A minibinder for a cyclin N-terminal domain-containing protein from Oscillospiraceae

Target: MSEEKRAFVEDSDMKIAGSAPRQQPDDGEVAAMEFQHQKQNGNIERAYRLGQRLSDRFFVIDEILVKYASPRLLGNPVIESNAQVLFAFIVDTILEHGCPDSIIAQTALNYFHEQVRERSPRTYDTIVESGAFSLYLLCSRDERMSRSCIGDAFADSCDMEDDPDVVRLGDQLYREYFDVCKEELGRAEFVR

Starting binder: MLRQLKFRLRFFVFENEEEIIEFARKILEDNGQDPDDFTDEDLKNIGENVGFRRLFREIRRLL

Here is the predicted structure of the unmutated complex.
């Protein structure tokens, strides 16, 4: 190897040492690149629209509740509050599993929460502070549990765990709210 | 669980939306991107995502 090759290698070494590439992208690089990609393909705008539509549906879920609640449960503020929490859990679940990328899911979910908070700060606080999400999460992770697990968690969240009408209502609301959220997810037409 | 953790960590990481937006703008600039291509809402989502990623990494390091 001649001095010319040594000199070239030294130039390369200096350039490499002076501009050594990062070994791994950091969290900022990952998030920013993922977001830009989804913005360029139109999915970020679709995520905002989906979050808005889900929030619009959220504020009229009482229309479904009155169809299924027995007369003695109608107008019960504890049941109404916990139905809102159940719907918000389903939004979280549908977005996490149905969006093509986690940044899209996060964007839609954050916009949903922002719209709920803007319209009703009290309702937003109820959703965020509820312990019921942990109960619903356990149901979704236990493959051996029946769908009654959600109904039981709903009734427990209402402090009415011994009331079979409230258990049944929780299961009915789960199905109906899931269908609503799935419909809106399909309408988003995310680029895959 | 993650939502409740996110709620608490949001207030722990950022004092206000302006801080989130400026954080996101700097990240984009450092990454060779143009922050002016993004809306304020975009910037909030980018900044929050980065903040949560960094915080969860720190939590995992301590566990």
């Amino acid at each position: 190897m001649s001095e010319e090759k040594r000199a070239f290698v030294e130039d390369s070494d200096m350039k490499i040492a002076g501009s050594a590439p990062r070994q791994q992208p950091d969290d900022g690089e990952v998030a920013a690149m993922e977001f830009q990609h989804q913005k360029q393909n139109g999915n970020i705008e679709r995520a905002y629209r989906l979050g808005q539509r889900l929030s619009d549906r959220f504020f009229v879920i009482d229309e479904i509740l009155v169809k299924y609640a027995s007369p003695r449960l109608l107008g019960n503020p504890v049941i109404e509050s916990n139905a809102q929490v159940l719907f918000a859990f389903i939004v979280d679940t549908i977005l996490e599993h149905g969006c093509p990328d986690s940044i899209i899911a996060q964007t839609a979910l954050n916009y949903f929460h922002e719209q709920v908070r803007e319209r009703s700060p009290r309702t937003y606080d109820t959703i965020v502070e509820s312990g019921a999400f942990s109960l619903y999460l356990l149901c979704s992770r236990d493959e051996r549990m029946s769908r009654s697990c959600i109904g039981d968690a709903f009734a427990d969240s209402c402090d009415m765990e011994d009331d079979p009408d409230v258990v049944r209502l929780g299961d009915q609301l789960y199905r109906e709210y899931f269908d609503v959220c799935k419909e809106e997810l399909g309408r988003a037409e995310f680029v895959r | 669980m993650l939502r409740q953790l996110k709620f608490r960590l949001r207030f722990f990481v950022f004092e206000n939306e302006e801080e989130i937006i400026e954080f996101a703008r700097k990240i984009l600039e450092d990454n060779g991107q143009d922050p002016d291509d993004f809306t304020d809402e975009d910037l909030k989502n980018i900044g929050e995502n980065v903040g949560f990623r960094r915080l969860f990494r720190e939590i995992r390091r301590l566990l």

The site is a largely helical surface of the target, combining the aromatic rings of Phe35 and Tyr48 with polar groups such as Gln106 and Asn110 and charges such as Asp27 and Lys39. The 63-residue binder starts out meeting it mainly through its third helix, helped by the end of the second helix and the loop between them. All structures and effects here are computed, not measured, with each effect resting on how a structure prediction model rates the interface. Each variant is built on, and compared with, the best design so far, called the incumbent.

The first variant combines Arg3Phe with Asp42Tyr, and computed binding goes down sharply. The binder's Arg3 has no stable contact to lose, but its Asp42 packs against target Phe35, forms a salt bridge with Lys39 and hydrogen bonds to Tyr48. The variant cannot be placed on the target with confidence. Replacing that compact carboxylate with a ring is the likelier cause, though the swaps are not separated.

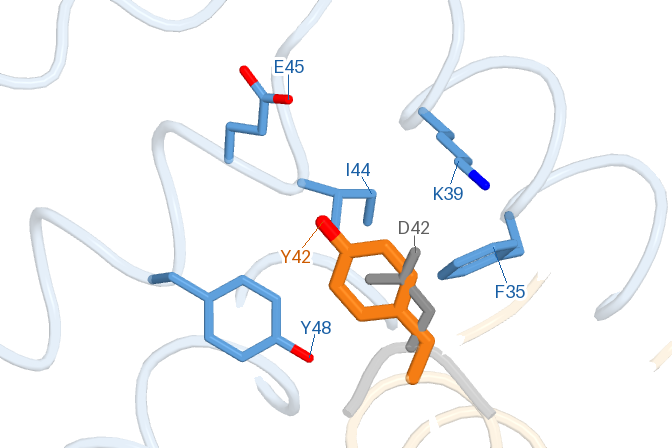
Asp42Tyr near target Phe35, Lys39 and Tyr48, with the old side chain in gray, the new one in orange and target residues in blue. Each close-up shows one of several predicted models, with close polar atoms joined by dashes; the text follows the consensus of the predictions, so the two can differ.

Asn49Lys with Arg54Glu gives a poorer predicted binder. Lys49 still touches target Ile103 but trades the asparagine's hydrogen bond to Gln106 for one to Ser102. Glu54 puts a negative charge beside target Asp27, where the arginine had packed. The binder shifts and its first helix finds new hydrogen bonds, which apparently do not make up for these changes.

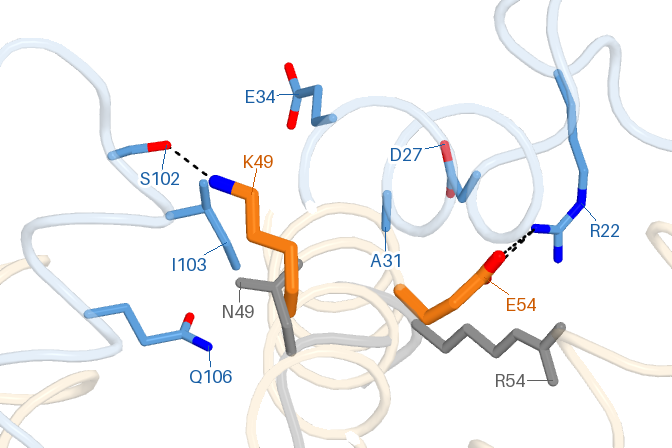
Asn49Lys and Arg54Glu, with target Asp27, Ser102, Ile103 and Gln106.

Asn45Gly is strongly disfavored by the calculation. The binder's Asn45 rests on target Thr107 and hydrogen bonds to Asn110, and without it no reliable pose emerges. Glycine removes the side chain and also tends to loosen a helix, so both effects may contribute.

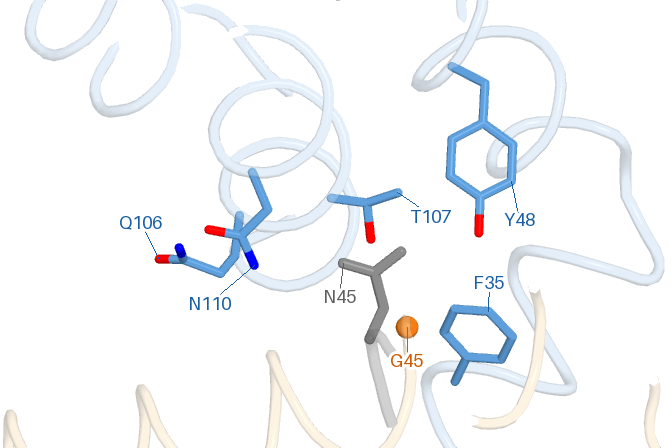
Asn45Gly, with target Phe35, Gln106, Thr107 and Asn110.

Together, Glu17Asp and Gln33Asn are predicted to weaken binding. Binder position 17 makes no lasting contact in either form. Gln33, in the binder's loop, hydrogen bonds to target Gln36 and the backbone of Ala32, whereas Asn33 only grazes them, probably because it is a methylene shorter. The pose moves, and binder Asn49 loses its hydrogen bond to target Gln106.

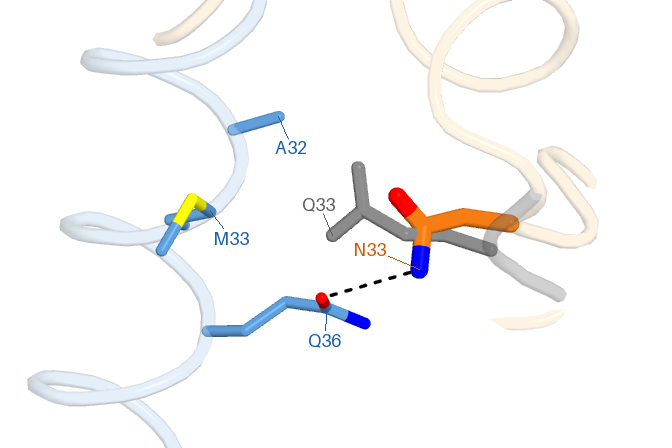
Gln33Asn, with target Ala32, Met33 and Gln36.

With Asp42Trp, computed binding drops steeply, and the model finds no convincing placement. This swap stands alone, so it shows that a change at binder position 42 is enough to upset the predicted complex. Like tyrosine, tryptophan is bulky and uncharged, and presumably cannot replace aspartate between target Phe35, Lys39 and Tyr48.

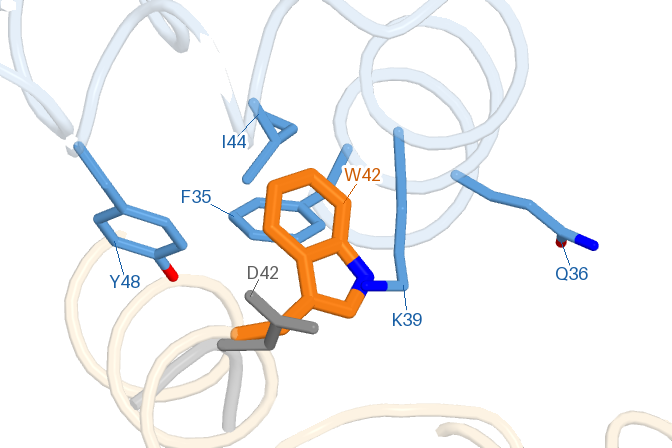
Asp42Trp laid onto the incumbent's pose, with target Phe35, Lys39 and Tyr48.

Pairing Arg3Lys with Glu17Tyr leaves predicted binding about the same. In a shifted pose, Lys3 forms a salt bridge with target Glu96 and touches Leu137, while Tyr17 stays clear of the target. More of the binder's first helix makes contact, but without a net gain, so the starting design remains the incumbent.

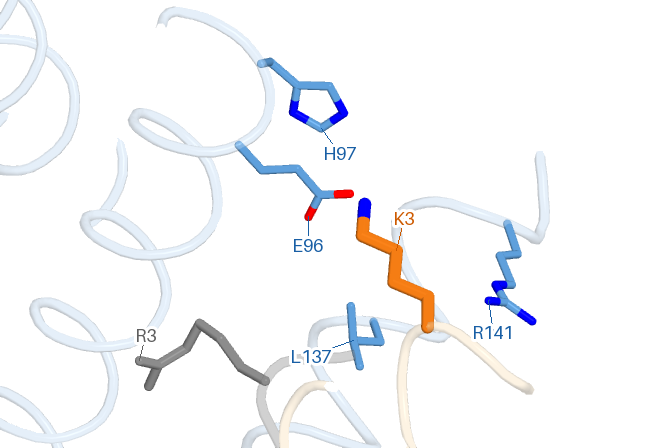
Arg3Lys near target Glu96 and Leu137, with the old binder laid onto the new pose.

Asn31Tyr is predicted to destabilize the complex considerably. The binder's Asn31 packs on target Glu29; the tyrosine keeps that contact, adds Gly28 and hydrogen bonds to Asp26. These added contacts do not explain the loss, although the accompanying shift in pose suggests that the ring fits only by moving the binder.

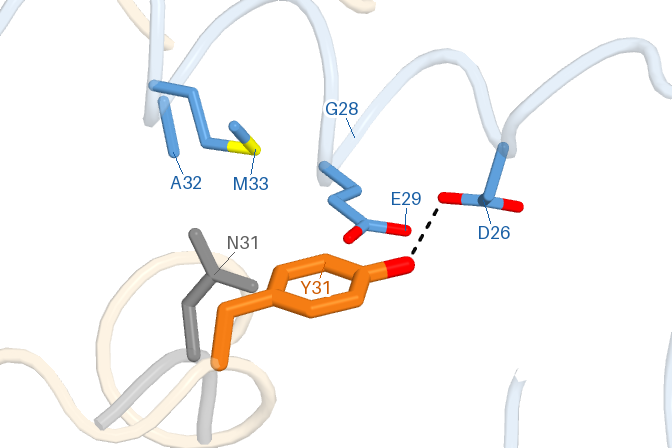
Asn31Tyr, with target Asp26, Gly28 and Glu29.

With Phe14His and Val50Thr, computed binding goes up. Binder Phe14 had no consistent partner, but in the new pose His14 lies against target His113, Glu114, Arg117 and Tyr124, hydrogen bonding to Tyr124 and, through its backbone, to Arg117. A ring that can also hydrogen bond plausibly suits this polar patch. Thr50 keeps the valine's contact with target Gly28 and adds Asp27, while binder Arg3 reaches target Thr93 and Glu96. Neither swap can be credited alone, and both pass into the new incumbent.

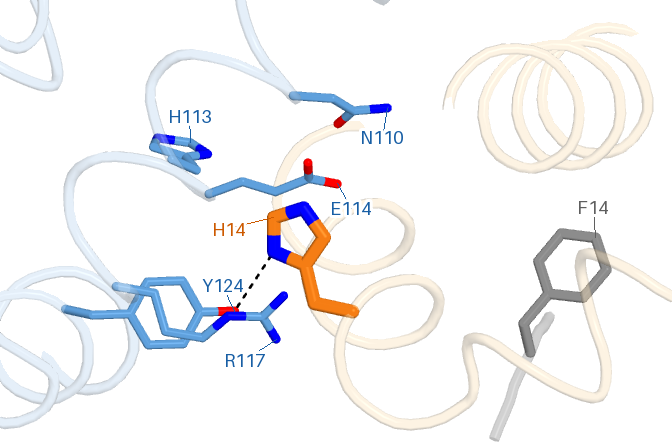
Phe14His near target His113, Glu114, Arg117 and Tyr124, with the old binder laid onto the new pose.

The calculation disfavors Phe38Leu combined with Arg57Ala. The binder's Phe38 packs on target Phe35 and Lys39, and the smaller leucine keeps only Lys39. Alanine gives up the salt bridge from Arg57 to target Asp27. Either the lost aromatic packing or the lost charge pair could be responsible.

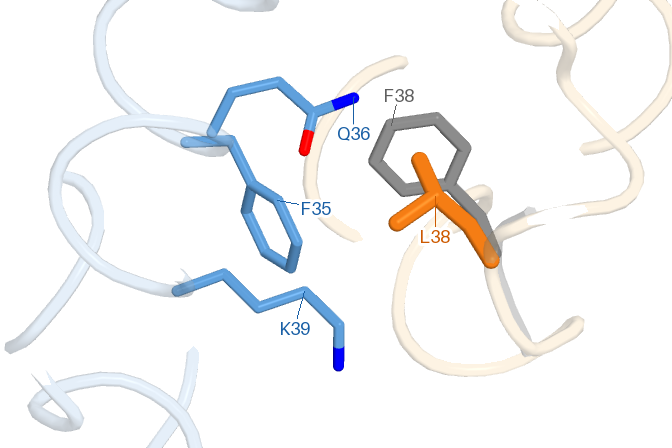
Phe38Leu, with target Phe35, Gln36 and Lys39.

Asn45Gln makes a much poorer predicted binder. Glutamine preserves the incumbent's packing on target Phe35 and Thr107 and its hydrogen bonds to Gln106 and Asn110, so the local contacts offer no explanation. Farther away, binder Lys6 loses its salt bridge with target Glu96 and binder Phe52 leaves Gln106. The longer side chain may alter how the rest of the binder sits.

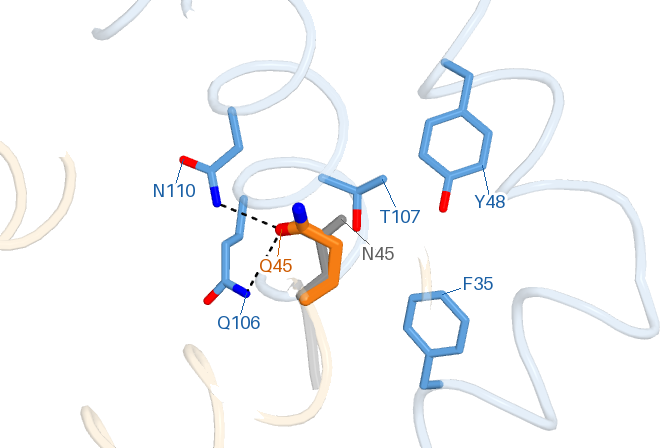
Asn45Gln, with target Phe35, Gln106, Thr107 and Asn110.

Phe7Gln is predicted to strengthen binding. Both side chains pack on target Phe133, so that contact evidently does not need an aromatic ring. Elsewhere, binder Asn45 gains a hydrogen bond to target Gln106 as binder Phe52 loses touch with it. The contacts give no clear reason for the gain, but Gln7 joins the incumbent.

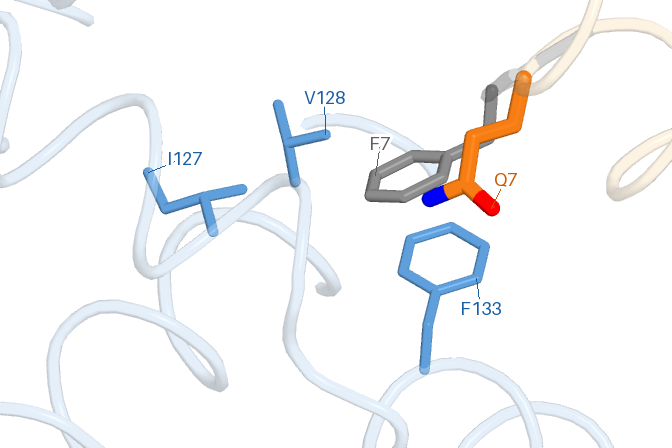
Phe7Gln, with target Ile127, Val128 and Phe133.

Glu17Asn with Asn45Leu is predicted to weaken binding greatly. By now the binder's Glu17 forms a salt bridge with target Arg117, albeit close to Glu114, and Asn17 contacts neither. Leu45 still packs on target Phe35 and Thr107 but loses the hydrogen bonds to Gln106 and Asn110, and the pose shifts. Although the swaps are confounded, the glycine, glutamine and leucine results together suggest that position 45 needs both asparagine's length and its amide.

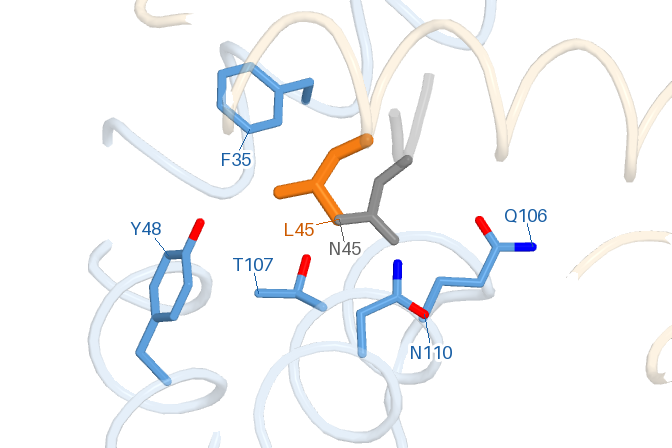
Asn45Leu, with target Phe35, Gln106, Thr107 and Asn110.

Computed binding is essentially unchanged by Glu48Gln. Either side chain packs on target Gln106 and hydrogen bonds to Asn110, so the charge at this binder position seems dispensable. The incumbent keeps its glutamate.

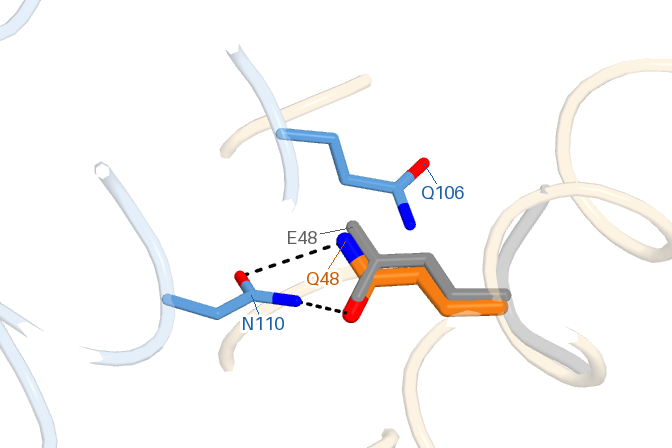
Glu48Gln, with target Gln106 and Asn110.

Arg53Met is heavily disfavored by the calculation. Methionine retains the arginine's packing on target Asp27 and Val30 and adds Ala31, but binder Asn45 loses its hydrogen bonds to target Gln106 and binder His14 leaves Arg117. A positive charge may matter beside this acidic stretch, where Arg53 paired with target Glu34 in the starting design. That salt bridge is absent in the incumbent, so the explanation is tentative.

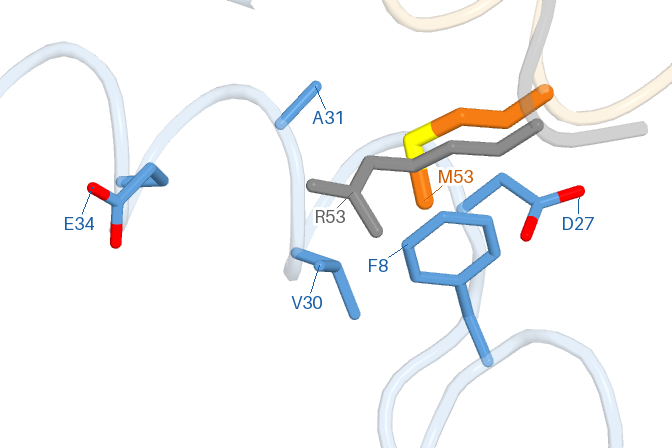
Arg53Met, with target Asp27, Val30, Ala31 and Glu34.

Asp30Arg is predicted to stabilize the complex. The binder's Asp30 has no regular partner, whereas arginine forms salt bridges with Glu10, Asp13 and Asp26 in the target's loops. A long, positive side chain suits this acidic cluster, apparently enough to outweigh nearby target Arg22 and the loss of a salt bridge between binder Arg10 and target Asp92. Binder Leu9 and Phe12 also gain packing on the target's N-terminal helix. This variant becomes the incumbent.

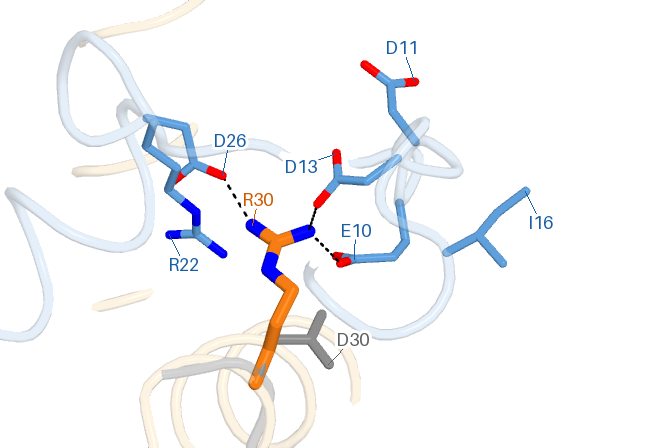
Asp30Arg, with target Glu10, Asp13, Arg22 and Asp26.

Arg30Trp sends computed binding down. Tryptophan makes no persistent contact with the acidic cluster, and binder Arg8 and Leu9 lose their contacts at the target's N-terminal helix. Since neither aspartate nor tryptophan engages here, the arginine's benefit probably comes from its positive charge rather than from size alone.

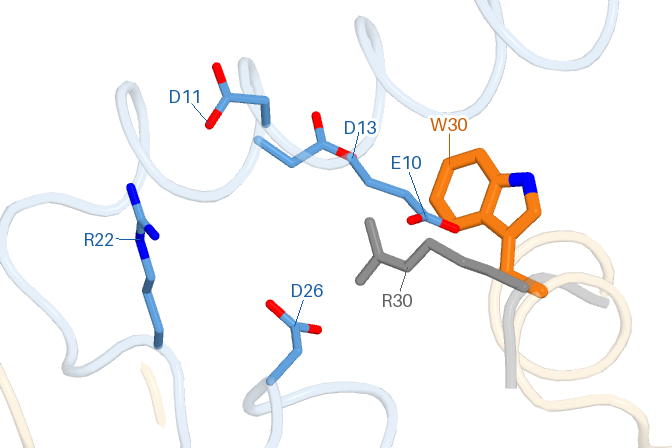
Arg30Trp, with target Glu10, Asp13, Arg22 and Asp26.

The best design overall carries Phe7Gln, Phe14His, Asp30Arg and Val50Thr. It is a far better predicted binder than the starting design, and its interface is modelled with confidence.

Final binder: MLRQLKQRLRFFVHENEEEIIEFARKILERNGQDPDDFTDEDLKNIGENTGFRRLFREIRRLL

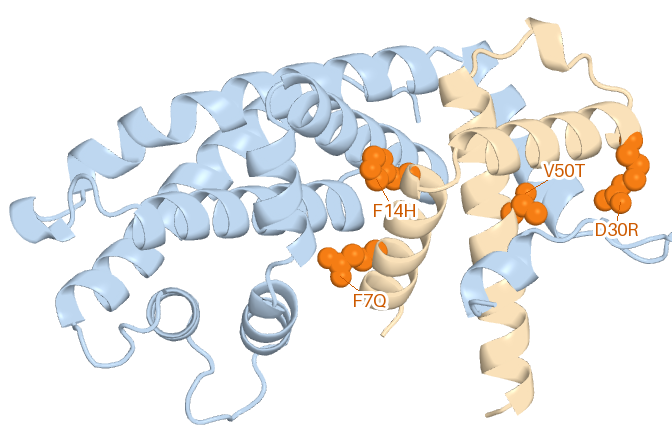
The final complex, with the target in pale blue, the binder in pale orange and the side chains that differ from the start as orange spheres.

The predictions favor a binder that keeps short polar side chains at the center of its third helix: Asp42 against target Phe35, Lys39 and Tyr48, and Asn45 against Gln106, Thr107 and Asn110. They also favor arginine at binder position 30, facing target Glu10, Asp13 and Asp26, and at 53, beside Asp27. Glutamine is preferred to phenylalanine at binder position 7, and position 48 accepts glutamate or glutamine. Paired swaps give less certain support for the binder's His14 near target Arg117 and Tyr124, its Thr50 on Gly28, its Phe38 on Phe35, its Gln33 and Asn49 as hydrogen bonders, and its Arg54 and Arg57 near Asp27.

The calculations argue against large rings at binder positions 30, 31 and 42, against removing or lengthening the side chain at 45, and probably against neutral or acidic replacements for the arginines around target Asp27. Extra contacts alone are a poor guide on this surface, where matching charge and side-chain length appears to count for more.